Tuning a nanobody against a Toxocara canis protein

The target is an exoribonuclease phosphorolytic domain-containing protein from the roundworm Toxocara canis, possibly just one domain of it. The binding site follows a helical stretch from L128 to Q146, flanked by strand and loop residues around L82 to D85 and L101 to N108.

Target sequence: MQVQVVGVSGLSHIIESALRAIIALEQLSKMQVDVEVTVLQDDGGVLAAALMCSSLALCNAGIQTLDLCVAAHVIITEDDQLKLDASSSEQRGCASVTVALMPSLKQNVCCEHSGVATLNQFKNALSLAAKSALYLWPVLKNAISQES

Starting binder, a 125-residue nanobody: EVQLVESGGGLVQPGGSLRLSCAASGVTDDDYGMGWFRQAPGKGREFVATHFRIGDYERTNYADSVKGRFTISRDNAGNSVYLQMNSLRAEDTAVYYCLFQALGDGDYPYAYDYWGQGTQVTVSS

A model of the two together, with the target as the first chain:
């Protein structure tokens, strides 16, 4: 096991799988990567935030990755409305989707669904999540530049 | 092909205001992102503000250093974005670049980044 995530109950395996897909294979064969995720305030969308923060932390630690990770979280309300970046109170009782992807490689690294939704609702939520995640890409690139 | 023209830079005293404009031509997609980044001498390019639209959903994001002072906006025609900069400080001195991010259509979208040539903002007494 070359990637281990701690500090986020119930999400560790999802984050570990995504980070293994992001880290260059040469790095995985040479080292153990341990990521500790601390949630200071759960305001919804913890998985998406954890994935992006973990990706940035890998870059800041000098671990070679194939790409950055961008992510977004969308809920589907009972009245069939989509909401981006909903709070944890808004998310209660709603279906939701979290998407994470490597934007330059055009690859999904995480697609998690919770709650009950139709196929069309799921497709619409995925589209919104993927597009909104892509708009974060310039911001994340710049965050790495600022830390150096 | 997307072309970006920035304008509105200049010299201003601390506490003053400027409004930057970025006109985009060649934009055909309804879903896109636009924004402002800046680069001070000897530093990397810093995120300032972004605005995006995906169908009926719009989102605006600001860097913490400019929240409450800067406002990104867009004209009704949709091809120009503005940055209203109020309460300017010396640390806001930089070349300001317009960003346009177009999404490729298809089953799995990806983005193209287009940058303007920049406009100088200098905050000095």
């Amino acid at each position: 096991m070359q990637v281990q995530v701690v500090g986020v109950s119930g999400l560790s395996h999802i984050i570990e799988s995504a980070l293994r897909a992001i880290i260059a294979l040469e790095q995985l064969s040479k080292m153990q990567v341990d990521v500790e995720v601390t949630v200071l305030q759960d305001d919804g969308g913890v998985l998406a935030a954890a994935l992006m923060c973990s990706s940035l932390a890998l870059c800041n630690a000098g671990i070679q990755t194939l790409d950055l990770c961008v992510a977004a979280h969308v809920i589907i309300t009972e009245d069939d409305q989509l909401k981006l970046d909903a709070s944890s109170s808004e998310q209660r009782g709603c279906a939701s989707v979290t998407v994470a992807l490597m934007p330059s490689l055009k690859q999904n690294v995480c697609c998690e669904h919770s709650g009950v939704a139709t196929l069309n609702q799921f497709k619409n939520a995925l589209s919104l999540a993927a597009k909104s995640a892509l708009y974060l890409w310039p911001v994340l690139k710049n965050a790495i530049s600022q830390e150096s | 092909e997307v072309q970006l023209v920035e304008s509105g830079g200049g010299l201003v005293q601390p506490g003053g205001s400027l409004r930057l404009s970025c006109a985009a031509s060649g934009v055909t997609d309804d879903d896109y992102g636009m924004g402002w980044f800046r680069q001070a001498p000897g530093k990397g390019r810093e995120f300032v503000a972004t605005h995006f639209r995906i169908g009926d959903y719009e989102r605006t994001n600001y860097a913490d250093s400019v929240k409450g002072r800067f406002t990104i906006s867009r004209d009704n025609a949709g091809n120009s974005v503005y940055l209203q900069m109020n309460s300017l400080r010396a640390e806001d001195t930089a070349v300001y670049y317009c960003l346009f991010q177009a999404l490729g259509d298809g089953d799995y979208p990806y983005a193209y980044d287009y940058w303007g040539q920049g406009t100088q903002v200098t905050v000095s007494s």

Numbering runs sequentially along each chain and follows no antibody scheme. All structures here are modeled, so every effect on binding is a prediction, not a measurement. Each mutant is built on and compared with the template, the best design so far. Swaps are always in the binder.

Q: Does I54L/R59Y improve predicted affinity? In CDR2, I54 rests against the target's L128, K131, S132 and Y135, and R59 forms a salt bridge with its D85.

A: No, predicted affinity drops, and the mutant cannot be placed reliably. Tyrosine gives up the charge pair while leucine reshapes a hydrophobic contact, so either swap could be responsible.

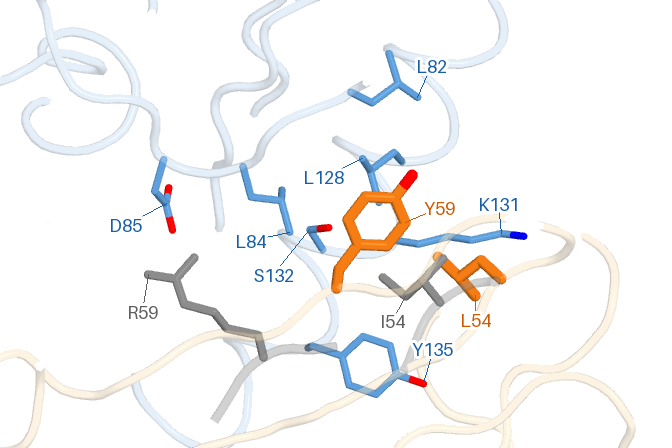
I54L/R59Y near the target's D85, L128, K131 and Y135, with old side chains gray, new ones orange and target residues blue. The close-ups each come from a single predicted structure, whose polar contacts are dashed; the discussion ignores those that don't recur across predictions.

Q: Rate L103P: helps, hurts, or neutral? L103, in CDR3, lies against the target's K131, L134 and Y135.

A: It is predicted to hurt, and no clear binding mode emerges. Proline has less reach than leucine and restricts the backbone, which may disturb the loop.

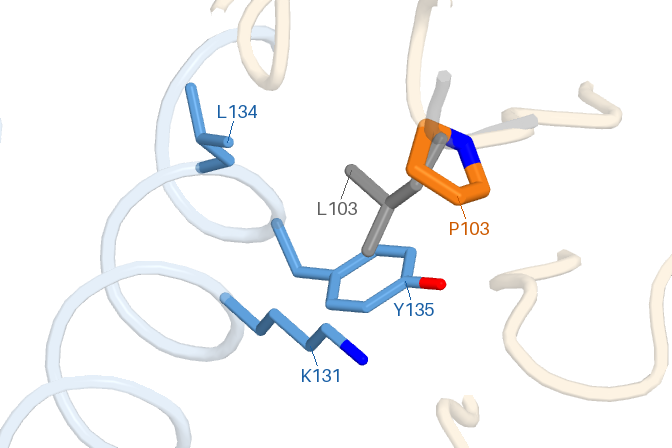
L103P overlaid on the template's pose, beside the target's K131, L134 and Y135.

Q: Would G33V be a gain or a loss? G33, in CDR1, hydrogen bonds through its backbone to the target's Y135.

A: A predicted loss, with the binder's position left uncertain. A branched side chain may not fit where the backbone comes so close to Y135.

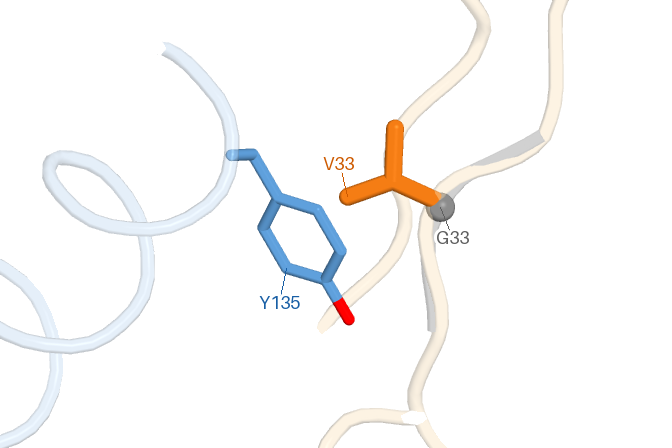
G33V overlaid on the template's pose, next to the target's Y135.

Q: Does L103G/D113N strengthen modeled binding? Both sit in CDR3, where L103 covers the target's K131, L134 and Y135, and D113 forms a salt bridge with its K141.

A: No, modeled binding weakens, and there is no trustworthy pose to inspect. The pair removes a hydrophobic side chain and a charge, and their costs cannot be separated.

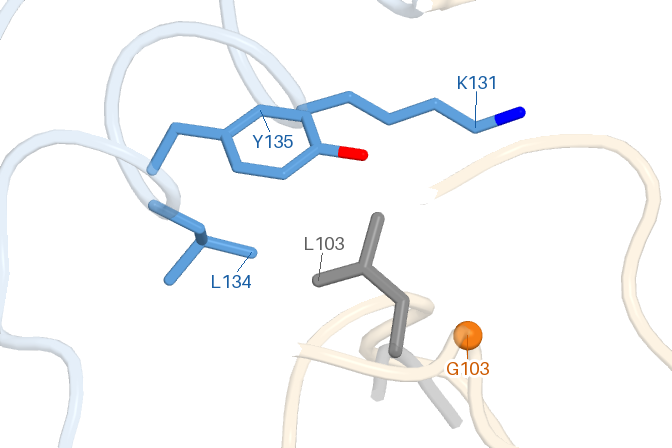
L103G with the target's K131, L134 and Y135.

Q: How does D31N/L103F rate? D31, in CDR1, makes a salt bridge with the target's K131, which L103 also touches along with L134 and Y135.

A: It hurts in the prediction, and the docking is again unreliable. Neutralizing the acid or adding a bulky ring could each upset the fit around K131.

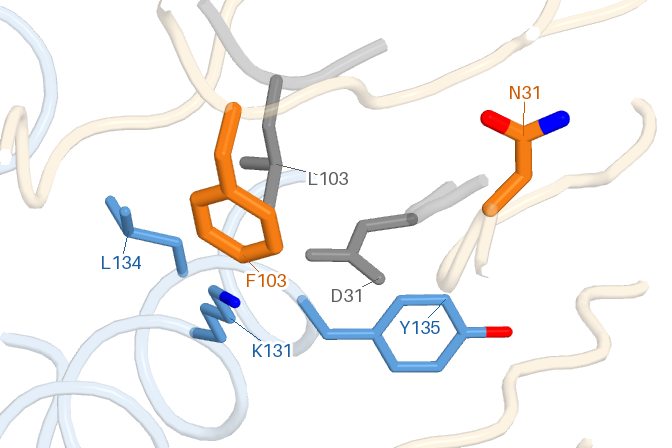
D31N/L103F around the target's K131, L134 and Y135.

Q: Is R59L a gain or a loss? The arginine pairs with the target's D85.

A: A computed loss, without a dependable pose. Leucine offers an acid neither charge nor a hydrogen bond, which suggests the salt bridge matters.

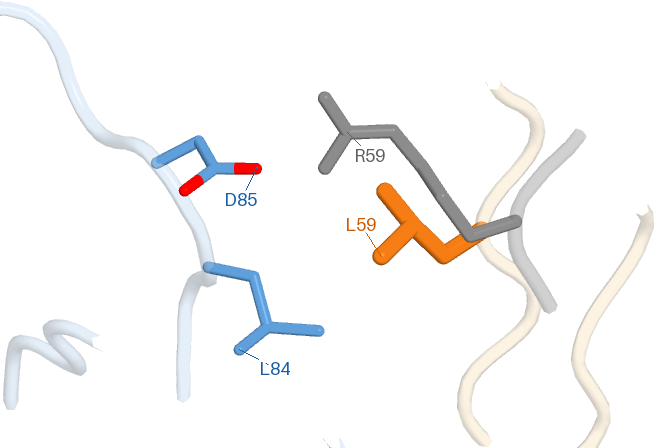
R59L beside the target's L84 and D85.

Q: Does R59K, which replaces that same partner of the target's D85, improve predicted affinity?

A: Yes, predicted affinity improves. Lysine keeps the salt bridge and also nestles against D85, although binder E46 lets go of target Q146 and binder Q101 loses its hydrogen bond to target L134. Given the leucine and tyrosine mutants, this spot seems to want a positive charge, and the slimmer lysine may fit better. R59K joins the template.

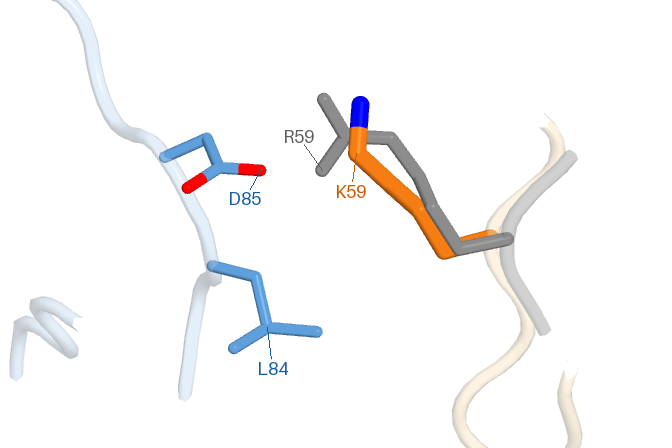
R59K beside the target's L84 and D85.

Q: Rate Y110F: helps, hurts, or neutral? Y110, in CDR3, leans on the target's K106.

A: It is expected to hurt. Phenylalanine still meets K106, while binder Y57 trades target L82 for L84. The missing hydroxyl had no evident partner on the target, so the contacts leave the drop unexplained.

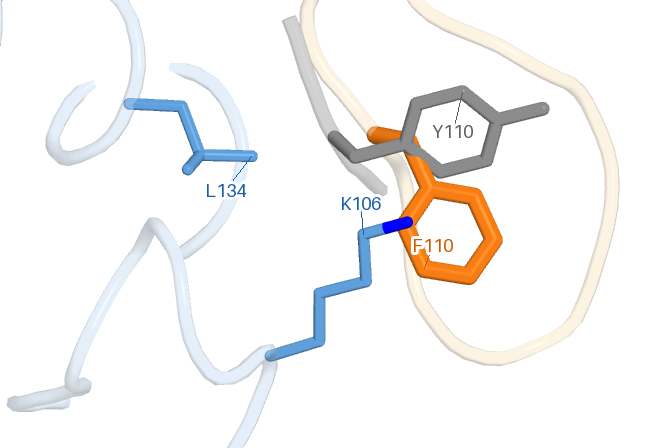
Y110F with the target's K106 and L134.

Q: Would Y32H/Y110F be a gain or a loss? The backbone of Y32, in CDR1, hydrogen bonds to the target's Y135, and Y110 touches its K106.

A: A predicted loss. Both contacts survive, and binder Q101 and Y108 even add hydrogen bonds to target L134 and N108. Y110F is unfavorable alone and may account for the result, leaving histidine's own effect unclear.

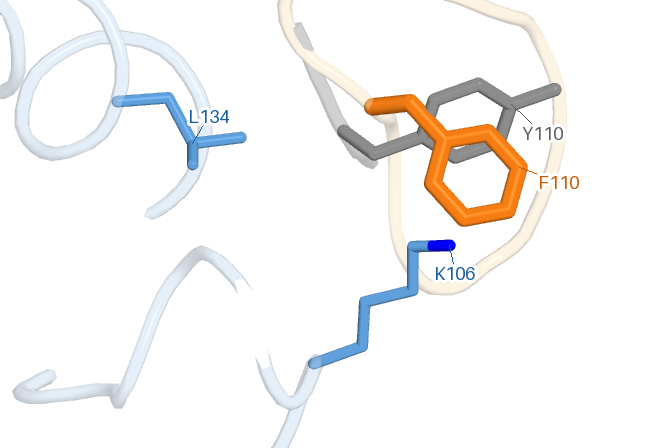
The Y110F swap of this mutant, with the target's K106 and L134.

Q: Does F52M tighten modeled binding? F52, in CDR2, sits against the target's L84, S132 and Y135.

A: Yes, modeled binding tightens. Methionine leaves L84 but keeps S132 and Y135, and binder T50 now touches and hydrogen bonds to Y135. Binder D31 gains contact with target K131, while Y32 and I54 lose their links to Y135 and P109 leaves L134. A flexible chain probably lets CDR2 settle around Y135 in a way the ring does not. F52M is carried forward.

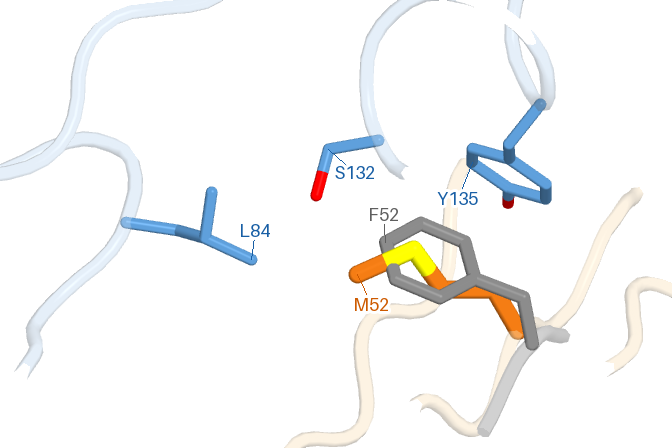
F52M among the target's L84, S132 and Y135.

Q: Does Y108S help, hurt, or do neither? Y108, in CDR3, lies along the target's K106 and Q107 and hydrogen bonds to the Q107 backbone.

A: It is about neutral in the prediction. Serine only grazes K106, so the tyrosine's contacts apparently contribute little overall. The template keeps Y108.

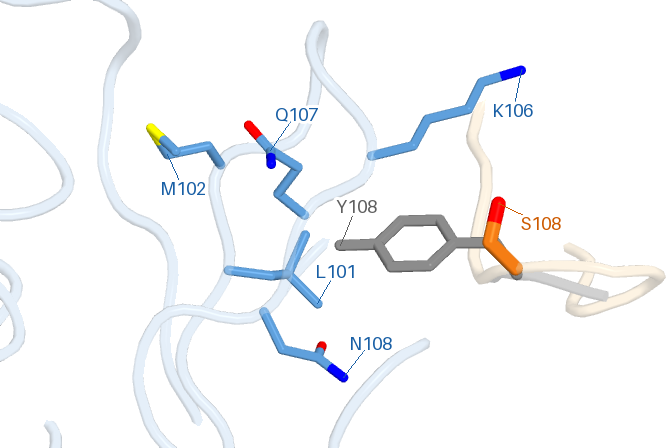
Y108S near the target's L101, K106, Q107 and N108.

Q: Is L103F on its own a gain or a loss? In this template, L103 touches the target's K131 and L134.

A: A computed loss. The ring keeps both contacts and reaches Y135, and binder Y110 picks up target K106. However, binder Q101 loses contact with Y135, and binder D105 loses its hydrogen bond to target S127 and its close fit with K131. Phenylalanine may crowd its neighbors, making leucine the best size tried here.

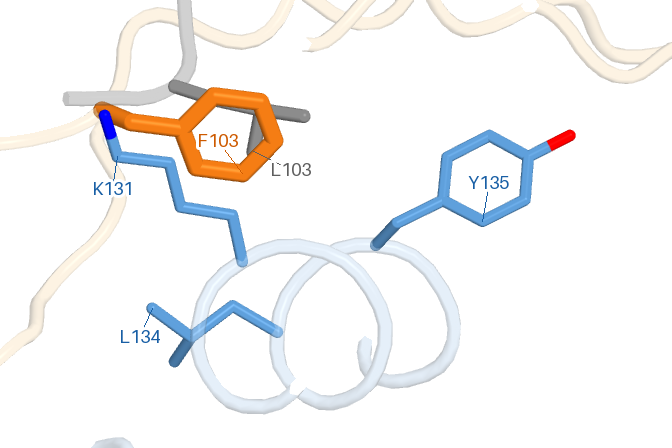
L103F against the target's K131, L134 and Y135.

Q: Does M52Y raise predicted affinity? M52 contacts the target's S132 and Y135.

A: No, predicted affinity falls. Tyrosine keeps both contacts and adds a hydrogen bond to S132, and binder I54, P109 and Y110 gain contacts. But T50 loses its hold on Y135 and D31 fits less closely against K131, undoing what came with methionine. Both aromatic residues tried here seem to keep T50 from Y135.

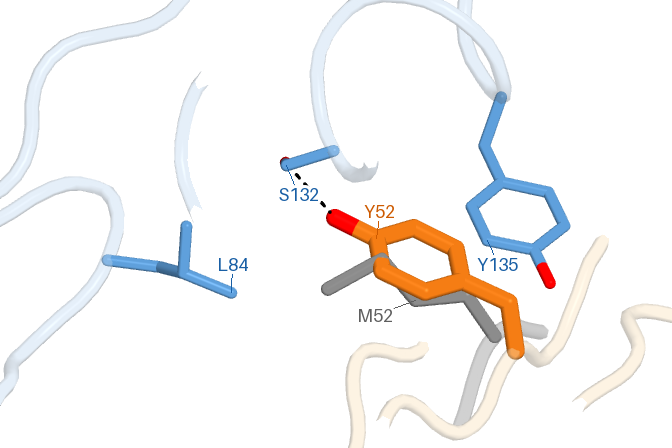
M52Y among the target's L84, S132 and Y135.

Q: Rate D105S: helps, hurts, or neutral? D105, in CDR3, hydrogen bonds to the target's S127 and lies against K131, forming a salt bridge.

A: Roughly neutral, as modeled. Serine merely brushes both residues. The lost bridge may be redundant, since binder D31 also pairs with K131 in the template. D105 stays.

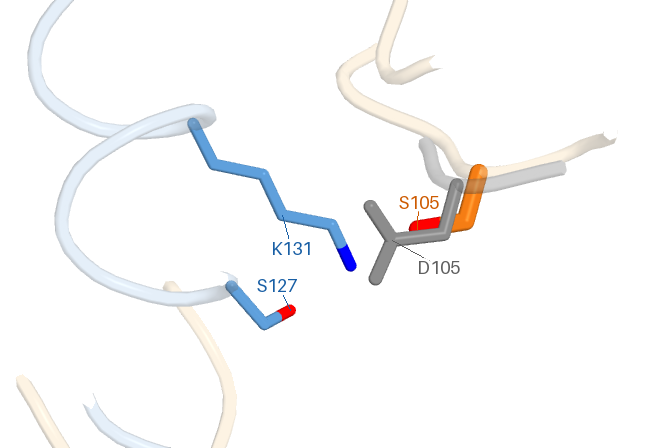
D105S beside the target's S127 and K131.

Q: Would H51L/I54Q be a gain or a loss? In CDR2, H51 just skims the target's Y135, and I54 rests on its L128 and K131.

A: A large predicted loss. Leucine makes no lasting contact, and although glutamine still meets L128 and K131, the whole pose shifts. Binder F37 leaves target V139, and D105 loosens against K131. A polar amide may suit L128 poorly, or H51 may support the loop's shape; this mutant cannot tell us which.

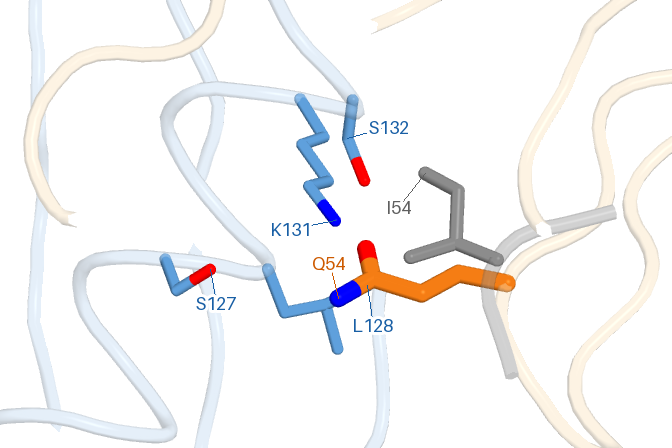
The I54Q swap with the target's S127, L128, K131 and S132.

Q: Does D31T improve expected affinity? D31 sits against the target's K131 and forms a salt bridge with it.

A: No, expected affinity drops sharply. Threonine has no stable contact, and binder D105 also loses its links to S127 and K131, so both acids are now off the lysine. New contacts from binder Y32 to target L134 and Y135, and from R45 to N142, do not compensate. D31 probably helps organize this part of the template's interface.

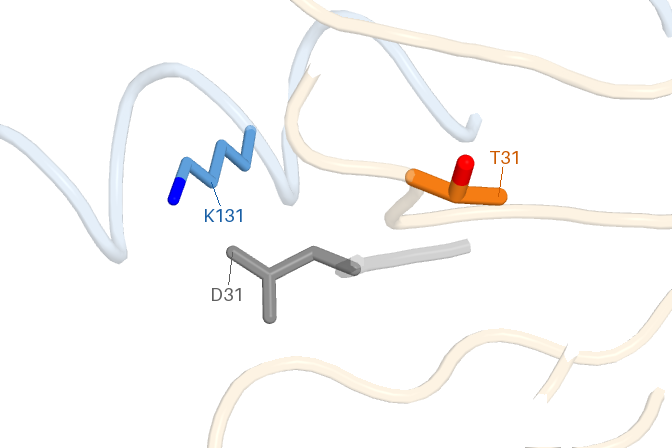
D31T near the target's K131.

Q: How does M34R/D56E rate? Neither M34, in CDR1, nor D56, in CDR2, makes lasting contact with the target.

A: It is predicted to help. R34 stays off the target and E56 only grazes its Q81, so the effect is probably indirect, and neither swap can take the credit alone. Binder Y32 now lies against target K131 and hydrogen bonds to the backbones of K131 and Y135. Meanwhile, binder Q101 loses a hydrogen bond to L134, and D31 releases K131, so that salt bridge appears dispensable in this arrangement. Both swaps are kept.

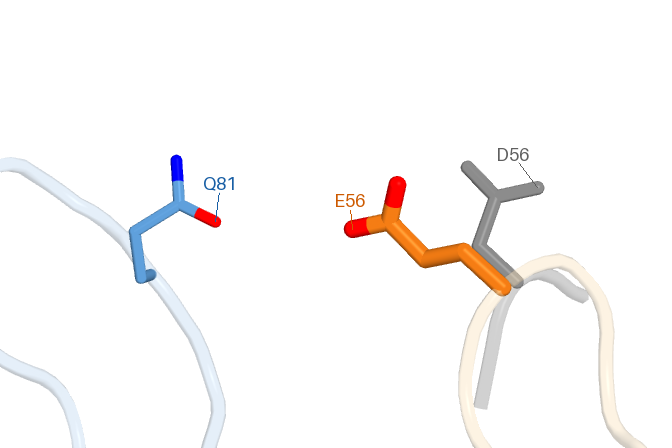
The D56E swap near the target's Q81.

The best design overall carries M34R/F52M/D56E/R59K. It is predicted to bind far better than the starting nanobody, though its modeled interface is only moderately certain.

Final sequence: EVQLVESGGGLVQPGGSLRLSCAASGVTDDDYGRGWFRQAPGKGREFVATHMRIGEYEKTNYADSVKGRFTISRDNAGNSVYLQMNSLRAEDTAVYYCLFQALGDGDYPYAYDYWGQGTQVTVSS

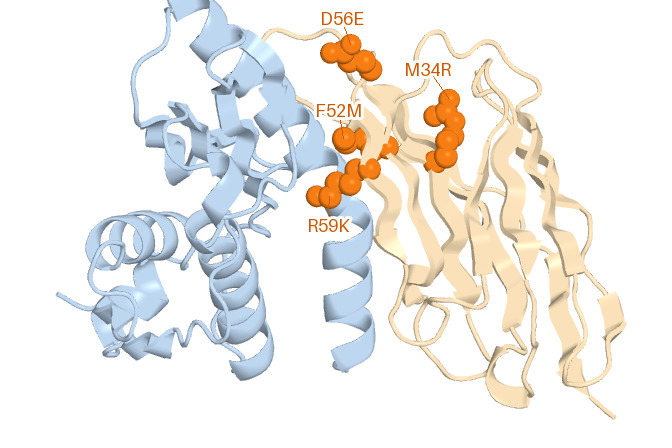
The final complex, with the target pale blue, the binder pale orange and side chains that differ from the start as orange spheres.

So what does this target want? The predictions favor a binder that surrounds the target's Y135, here with Y32, T50, M52, K59, N61 and Q101. At binder position 52 they prefer flexible methionine to an aromatic ring, and at 59 a positive charge for the target's D85, with lysine ahead of arginine. They also favor keeping glycine at 33, leucine at 103 beside target K131, and tyrosine at 110 against target K106.

Binder I54 and Y57 supply hydrophobic cover for target L128. Farther along the helix, F37, F47 and L99 cover the patch at P138 and V139, and D113 pairs with K141. None of these was swapped alone, so their importance is inferred mainly from the structure. Positions 105 and 108 each tolerate serine.

The predictions argue against an uncharged residue at 59, valine at 33, and proline or phenylalanine at 103. They also warn against threonine in place of D31, at least until something like the rearranged Y32 takes over at K131. Extra contacts alone are a poor guide on this surface, since a side chain that adds one may cost its neighbors theirs.